# Reshaping a nanobody against the toxin YoeB

The target is the toxin YoeB from Candidatus Gottesmanbacteria, possibly just one domain of it, and the binder is a 117-residue nanobody. All structures and outcomes here are computed predictions, and real binding may differ.

Target sequence: MPYIRLRPSFTRQLRKFTKKNIDKKEAVKEALRRFSLDPDYPSLHLEKLSGQKMWTMRIDSSNRLFFVWSDEGDAAIFFYVGSHDAYRIAK

Starting nanobody: QVQLQESGGGLVEAGGSLRLSCLGSGLAERFTAVGWFRQAPGKEREFVASIKLRKGITNYADSVKGRFTISRDNAKNTVYLQMSSLKPEDTAVYYCAGLTRADLLVWGQGTQVTVSS

Modelled complex:
Amino acid sequence: MPYIRLRPSFTRQLRKFTKKNIDKKEAVKEALRRFSLDPDYPSLHLEKLSGQKMWTMRIDSSNRLFFVWSDEGDAAIFFYVGSHDAYRIAK
Amino acid sequence: QVQLQESGGGLVEAGGSLRLSCLGSGLAERFTAVGWFRQAPGKEREFVASIKLRKGITNYADSVKGRFTISRDNAKNTVYLQMSSLKPEDTAVYYCAGLTRADLLVWGQGTQVTVSS
């Protein structure tokens, strides 16, 4: 059962992403809840991005949560929510 | 919602140049960054270049570094992609995308670029 850690920048980004959109807010909450109980839960579609240390998990048809594992491997450190293409030009 | 419109695509010989434009009302007010992506037939869409609208910071895919230049003219609500030394492998539909302050993308309709040998 992994610990969930949020970078401060993720908390701000999440507020903007979910602003005035309860469905997105609930989708994020549910995905994190399922992940904390079972990271292998099928609807999460947990994926490691090829050639990178980051992972994604699905929150809806277009959007994903992005995280890295801690060095100890016992915590997931979340840093972005959005589409892959959005991440590519946000950074 | 701001609509983005690409223009400047066409047919060009290998080694040639084209300049693409991405026009959007209120571009710098509505978006923090603009990116160009491309999709060739039968392939996944890929990142080409991006520019942060306020500071002008740019980023490029390795496949286009040194050949393509992204720039902006905020007064004209336009982002440009100057493409030089074009290769047949650059043939694709090119899309611009604006990143909103909520990290959501707004896509243009695309413009075809065809590079003949």
């Amino acid at each position: 059962m992994p610990y969930i850690r949020l970078r401060p920048s993720f908390t701000r980004q999440l507020r903007k992403f979910t602003k005035k959109n309860i469905d997105k807010k609930e989708a994020v909450k549910e995905a994190l809840r399922r992940f904390s109980l079972d990271p292998d839960y099928p609807s999460l579609h947990l994926e490691k991005l090829s050639g990178q240390k980051m992972w994604t998990m699905r929150i809806d048809s277009s959007n994903r949560l992005f995280f890295v594992w801690s060095d100890e491997g016992d915590a997931a450190i979340f840093f972005y929510v959005g589409s892959h293409d959005a991440y590519r030009i946000a950074k | 919602q701001v609509q983005l419109q690409e223009s400047g695509g066409g047919l060009v010989e290998a080694g040639g140049s084209l300049r693409l434009s991405c026009l959007g009302s209120g571009l710098a007010e509505r978006f923090t960054a603009v990116g160009w992506f491309r999709q060739a037939p039968g392939k996944e869409r890929e990142f080409v270049a991006s520019i942060k609208l306020r500071k002008g910071i740019t980023n490029y895919a390795d496949s286009v570094k040194g050949r393509f230049t992204i720039s902006r003219d905020n007064a004209k609500n336009t982002v440009y992609l100057q493409m030089s030394s074009l290769k047949p492998e650059d043939t694709a539909v090119y899309y611009c995308a604006g990143l909103t302050r909520a990290d959501l993308l707004v896509w243009g309709q695309g413009t075809q670029v065809t590079v003949s040998s």

Numbering runs sequentially along each chain, not by an antibody scheme. The site on YoeB spans helical residues (S9, Q13, D85, A86, R88, I89, A90), strand residues (V68, F79, Y80) and loops (R7, S50, G51, Q52, M54, K91).

At the start, the nanobody's framework residues F37, F47 and W107 lie against the target's D85–I89 stretch, while its R45 forms a salt bridge with target D85. Each candidate is compared with the reference, the best design so far. Replacements are always in the nanobody.

## What do A33S and L104G do?

In CDR1, A33 grazes target I89, while L104 in CDR3 rests against target F17. The pair is predicted to strengthen binding and becomes the reference.

The pose shifts. S33 hydrogen-bonds to target Q52 and the backbone of I89, and G104 only skims the surface. Nanobody T32 gains target M54, and K52 gains target Q52 and K91, while L99 leaves target A86, I89 and A90. The new hydroxyl may anchor CDR1 while glycine lets CDR3 resettle, but their shares cannot be separated.

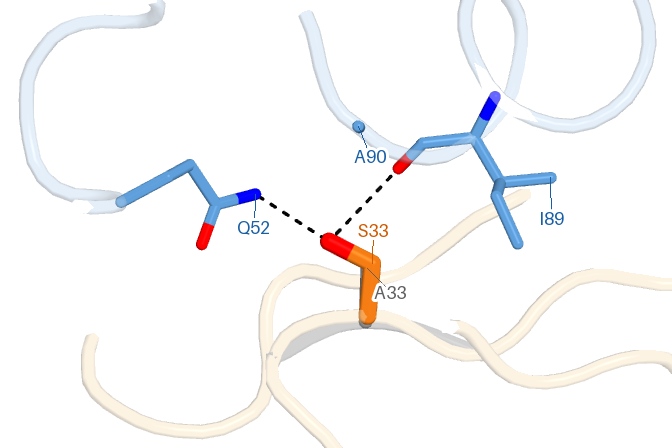
A33S near target Q52, I89 and A90, with the old side chain gray, the new one orange and target residues blue. The close-ups each come from a single predicted structure, whose polar contacts are dashed; only those that persist from model to model count as bonds in the text.

## Does the isomer swap L105->I matter?

L105 in CDR3 lies against target Y80, D85 and A86. Isoleucine is predicted to destabilize the complex greatly.

I105 trades target Y80 for I89, and the pose moves, breaking S33's hydrogen bond to target Q52. Branching closer to the backbone probably fits this spot less well.

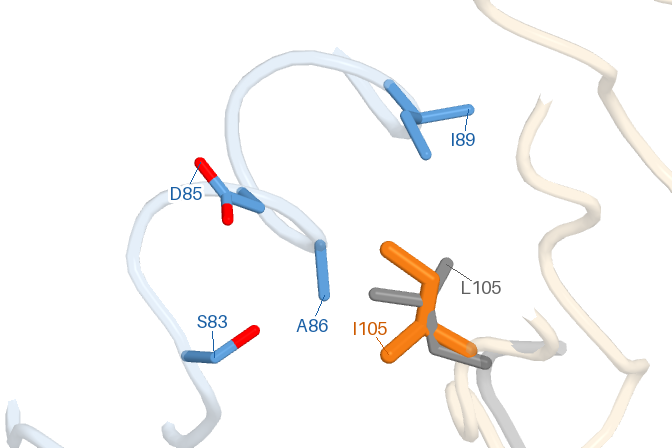
L105I near target D85, A86 and I89.

## How do S50G, T100H and L105R fare?

Nanobody S50 touches target I89, T100 brushes target F79, and L105 sits against target Y80, D85 and A86. Predicted binding weakens sharply.

The model cannot place this candidate reliably, so its contacts are unknown. Arginine may be too long and polar for leucine's spot, though any of the three could be responsible.

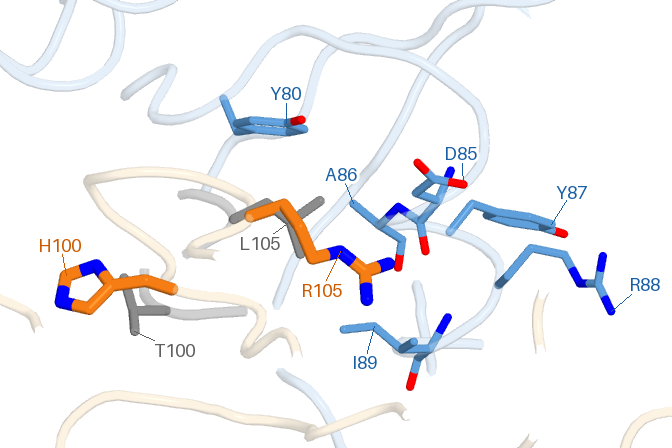
L105R and T100H laid onto the reference pose, near target Y80, D85 and A86.

## What about T100S, D103A and L105Y?

Alongside T100 at target F79 and L105 at target Y80, D103 hydrogen-bonds through its backbone to target Q13. These replacements are predicted to destabilize the complex severely.

No dependable pose emerges. Alanine could in principle keep a backbone bond, so crowding by tyrosine is one plausible cause.

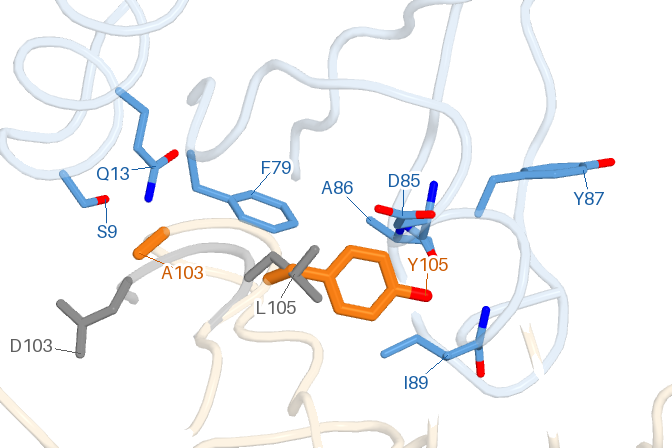
L105Y and D103A overlaid on the reference pose, near target Q13, D85 and A86.

## What happens with R101->T?

R101 in CDR3 hydrogen-bonds to the backbone of target Q52 and leans on target V68. Threonine is predicted to stabilize the complex and is carried forward.

T101 keeps V68, adds target F79 and forms a bond from its backbone to target R7. A compact side chain with a methyl group seems to suit this hydrophobic patch better than a long, charged one.

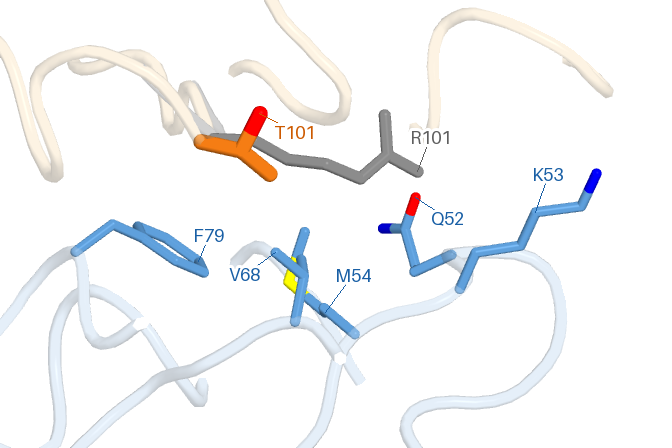
R101T near target Q52, V68 and F79.

## Do G56P, I57K and A102Q make a difference?

G56 and I57 in CDR2 have no lasting contact with YoeB, and A102's backbone bonds to target S9. The trio is predicted to strengthen binding, making this the new reference.

Q102 keeps the same bond, and P56 and K57 remain off the interface, so contacts do not explain the gain. Proline might stiffen CDR2, and lysine may suit an exposed position.

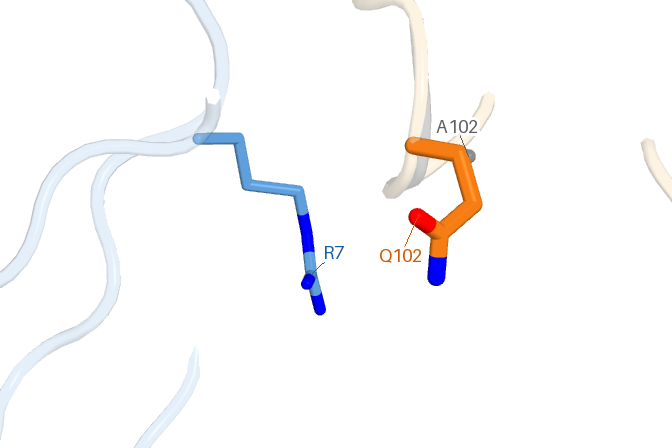
A102Q near target R7.

## What does T100->I change?

T100 makes only glancing contact with target F79. With isoleucine, binding is predicted to weaken substantially.

I100 gets no better hold on F79, and neighboring T101 loses target V68. The larger, nonpolar side chain may disturb the loop's shape.

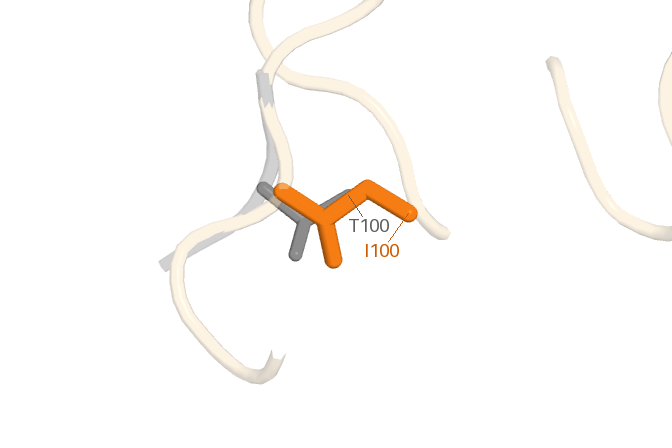
T100I, with no target residue close enough to be drawn.

## How do G35Y and T101Y play out?

Nanobody G35 just reaches target I89, while T101 meets target R7, V68 and F79. The tyrosines are predicted to destabilize the complex heavily.

The candidate has no trustworthy pose. Either ring could be too bulky for a space occupied by a small residue.

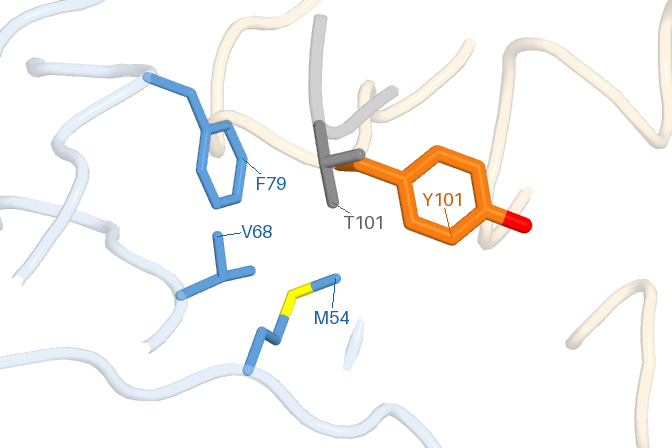
T101Y laid onto the reference pose, near target M54, V68 and F79.

## What follows from S50L and D103Q?

Nanobody S50 contacts target I89, and D103's backbone bonds to target Q13. The prediction is for much weaker binding.

Both contacts survive, but L99 loses target F79 and picks up A90, while K52 no longer lies against target K91. Extra bulk at position 50 or the lost charge at 103 may unsettle the loops.

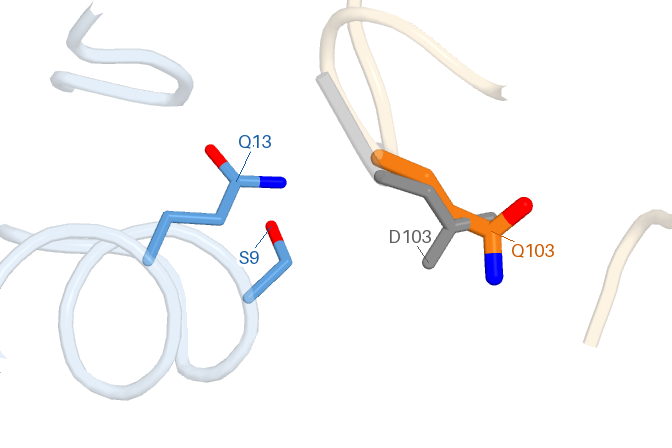
D103Q near target S9 and Q13.

## What is the effect of K52E, K55S and T101I?

In CDR2, K52 bonds to the backbones of target S50 and K91, and K55 touches target G51. T101 rests on target V68 and F79. Together the replacements are predicted to weaken binding.

I101 preserves threonine's contacts, but E52 loses lysine's bonds and S55 drops away from YoeB, although K57 gains a bond to target K91. Charge reversal is a likely contributor, since glutamate cannot donate hydrogen bonds to backbone carbonyls.

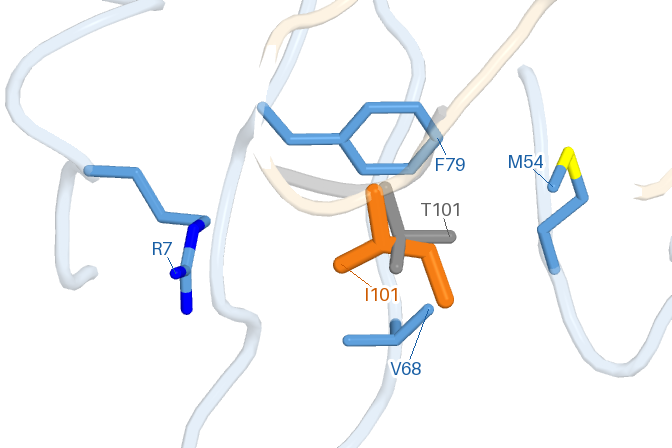
T101I near target R7, V68 and F79.

## Where do D103L and L105Y lead?

D103 bonds through its backbone to target Q13, and L105 meets target Y80, D85 and A86. A large destabilization of the complex is predicted.

The pose is too uncertain to read. Both candidates with Y105 behave this way, which casts suspicion on the ring, but both also remove D103.

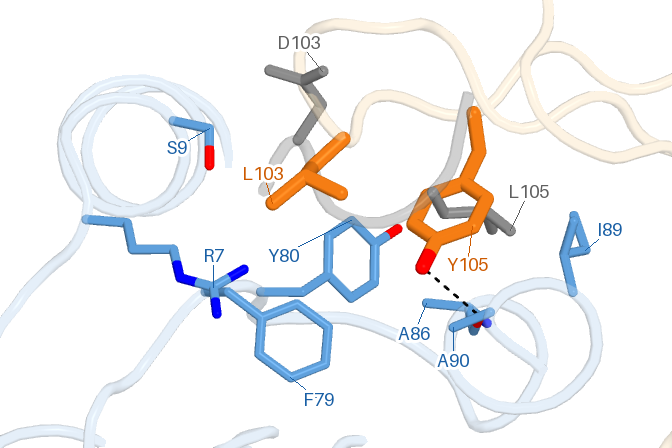
L105Y and D103L near target F79, Y80 and A86.

## What comes of K52R, T101R and Q102K?

K52 bonds to target S50 and K91, T101 to target R7, and Q102 to target S9. This set is predicted to weaken binding considerably.

K102 keeps its bond, but R52 loses K91, and R101 gives up R7, V68 and F79 for target M54. L99 also loses target F79. Keeping a positive charge at 52 apparently does not guarantee lysine's fit.

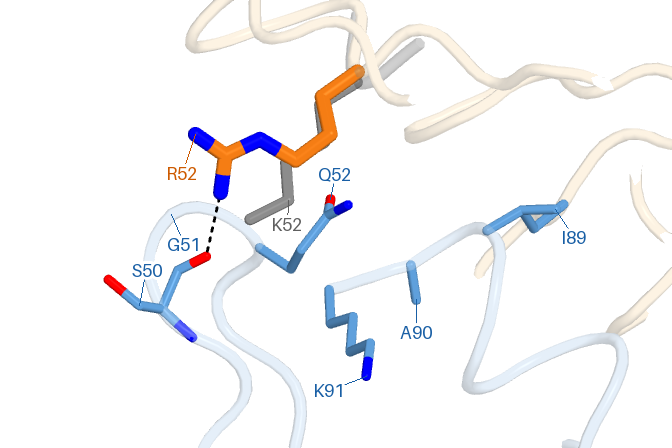
K52R near target S50, Q52 and K91.

## How does YoeB take G35R, T101M and Q102L?

G35 sits at the edge of target I89, T101 covers target V68 and F79, and Q102's backbone bonds to target S9. The complex is predicted to be far less stable.

No reliable arrangement is found. As with tyrosine, position 35 may lack room for arginine, though the other replacements cloud the picture.

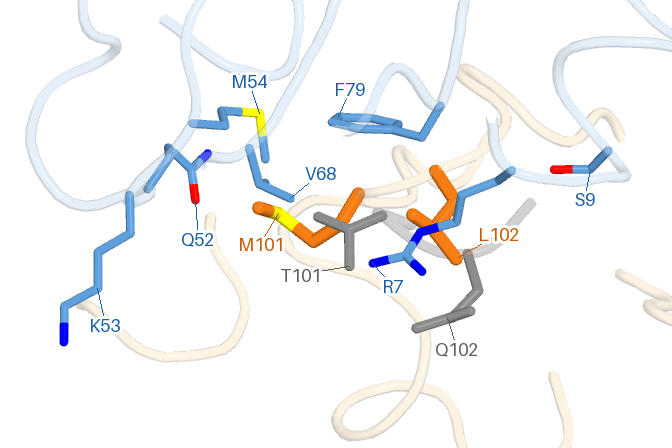
T101M and Q102L overlaid on the reference pose, near target R7, S9, V68 and F79.

## What do S33N, G35A and L105A bring?

S33 bonds to target Q52 and I89, G35 grazes that same I89, and L105 spans target Y80, D85 and A86. Binding is predicted to weaken markedly.

N33 bonds to the backbones of I89 and A90 but loses Q52. A35 touches I89, and A105 retains only Y80. Nanobody T32 and K52 also lose contacts with the target's S50–M54 loop. The gains around I89 apparently cannot repay these losses.

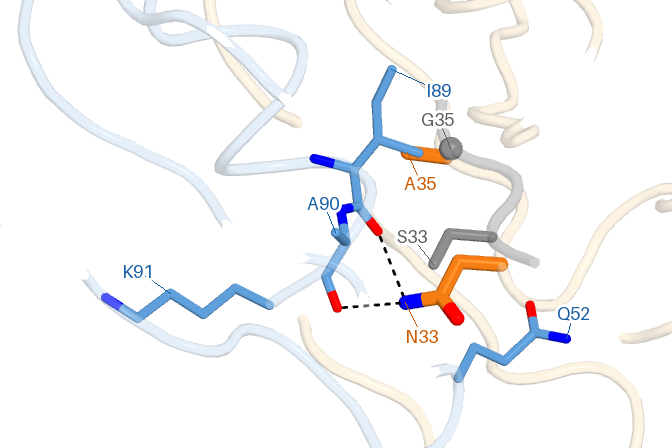
S33N and G35A near target Q52, I89 and A90.

## What about T32I with Q102L?

T32 lies against target M54, and Q102's backbone bonds to target S9. The pair is predicted to destabilize the complex strongly.

I32 adds target Q52 and L102 keeps its bond, while T101 loses target V68. These modest changes do not explain so large a drop.

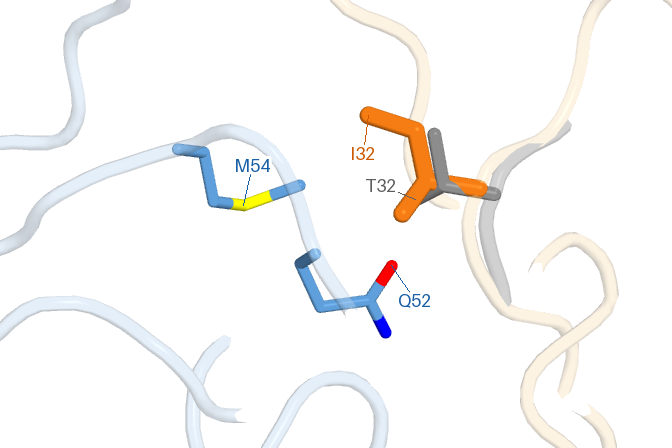
T32I near target Q52 and M54.

## How does CDR3 respond to G98P and L99V?

G98 lightly touches target I89, and L99 nestles against target M54 and F79. Predicted binding becomes far weaker.

The model settles on no convincing pose. Proline may forbid a backbone shape that glycine allows, and valine may fall short of leucine's partners.

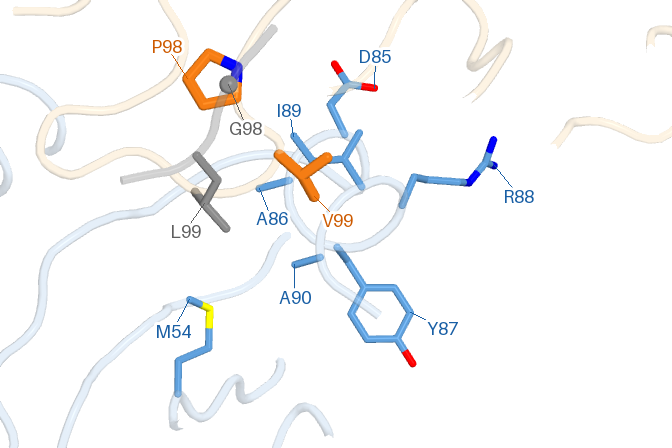
L99V and G98P laid onto the reference pose, near target M54 and I89.

## What does T101->R do on its own?

T101 contacts target V68 and F79, with a backbone bond to target R7. Restoring arginine is predicted to weaken binding.

R101 keeps R7 and V68 and reaches target Q52 and M54, yet both it and L99 lose F79. As in the earlier comparison, covering that aromatic ring seems worth more than an extra hydrogen bond.

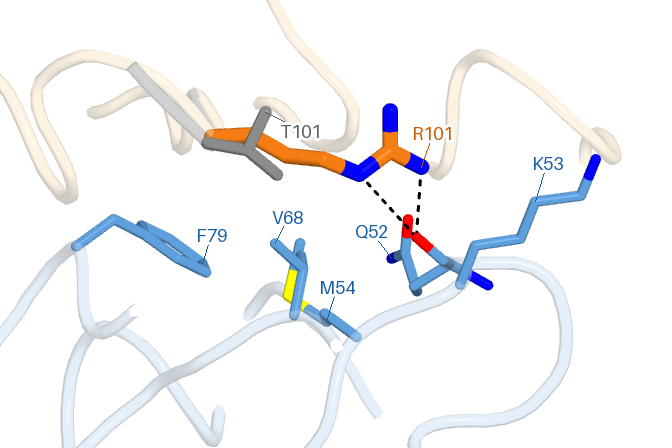
T101R near target Q52, M54, V68 and F79.

## What happens with S33->F?

S33 hydrogen-bonds to target Q52 and the backbone of I89. Phenylalanine is predicted to destabilize the complex.

The ring touches target Q52, M54, I89 and A90 but cannot make serine's bonds, and K52 loses target K91. Broader contact apparently does not replace a well-placed hydroxyl.

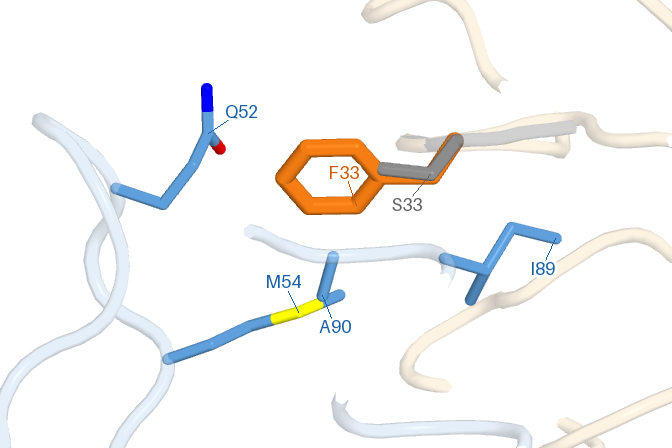
S33F near target Q52, M54, I89 and A90.

## How do D103E and L105V compare?

D103's backbone bonds to target Q13, while L105 rests on target Y80, D85 and A86. These conservative replacements are predicted to weaken binding.

E103 keeps its bond, and V105 trades D85 for target I89. L99 loses target F79, and T32 loses target M54. Like isoleucine, valine branches near the backbone and may nudge the interface out of register.

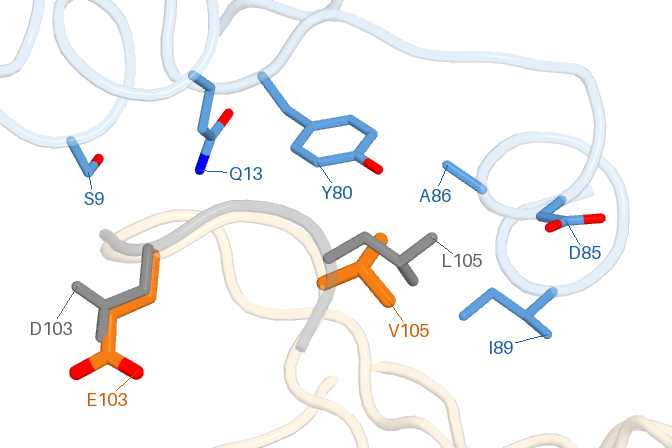
L105V and D103E near target Q13, Y80, A86 and I89.

## The resulting design

The best design carries A33S, G56P, I57K, R101T, A102Q and L104G. It is predicted to bind much more strongly than the starting nanobody, with a confidently modelled interface.

Final sequence: QVQLQESGGGLVEAGGSLRLSCLGSGLAERFTSVGWFRQAPGKEREFVASIKLRKPKTNYADSVKGRFTISRDNAKNTVYLQMSSLKPEDTAVYYCAGLTTQDGLVWGQGTQVTVSS

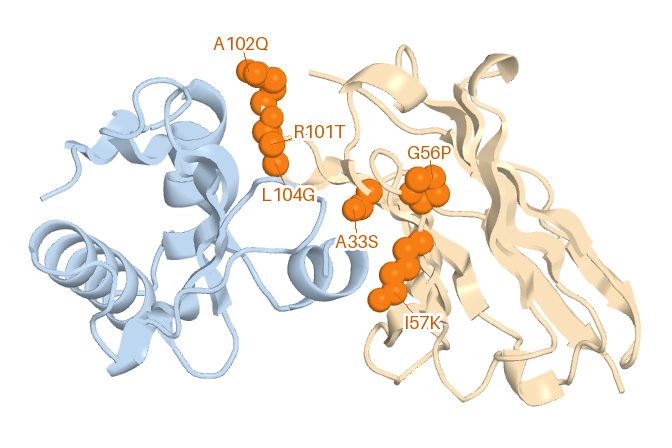
The final complex, with YoeB pale blue, the nanobody pale orange and side chains that differ from the start as orange spheres.

## What YoeB wants from a binder

The predictions favor a hydrophobic framework face (F37, F47, W107) against the target's D85–I89 stretch, with R45 pairing with target D85, although these positions are never varied. Beside it, they favor a small hydrogen-bonding residue at 33, linking target Q52 and I89, and lysine at 52, reaching the backbones of target S50 and K91.

In CDR3, the preferred arrangement has leucine at 99 and a compact threonine at 101 covering the target's M54, V68 and F79 patch. The backbone of residues 101–103 bonds to target R7, S9 and Q13, and leucine at 105 fits against target Y80, D85 and A86.

Single replacements argue against phenylalanine at 33, isoleucine at 100 or 105, and arginine at 101. Combined ones suggest, less firmly, avoiding bulk at 35, proline at 98 and any other substitute tried for L105. Overall, the predictions favor keeping contact with target F79 and the S50–M54 loop over adding contacts with larger side chains.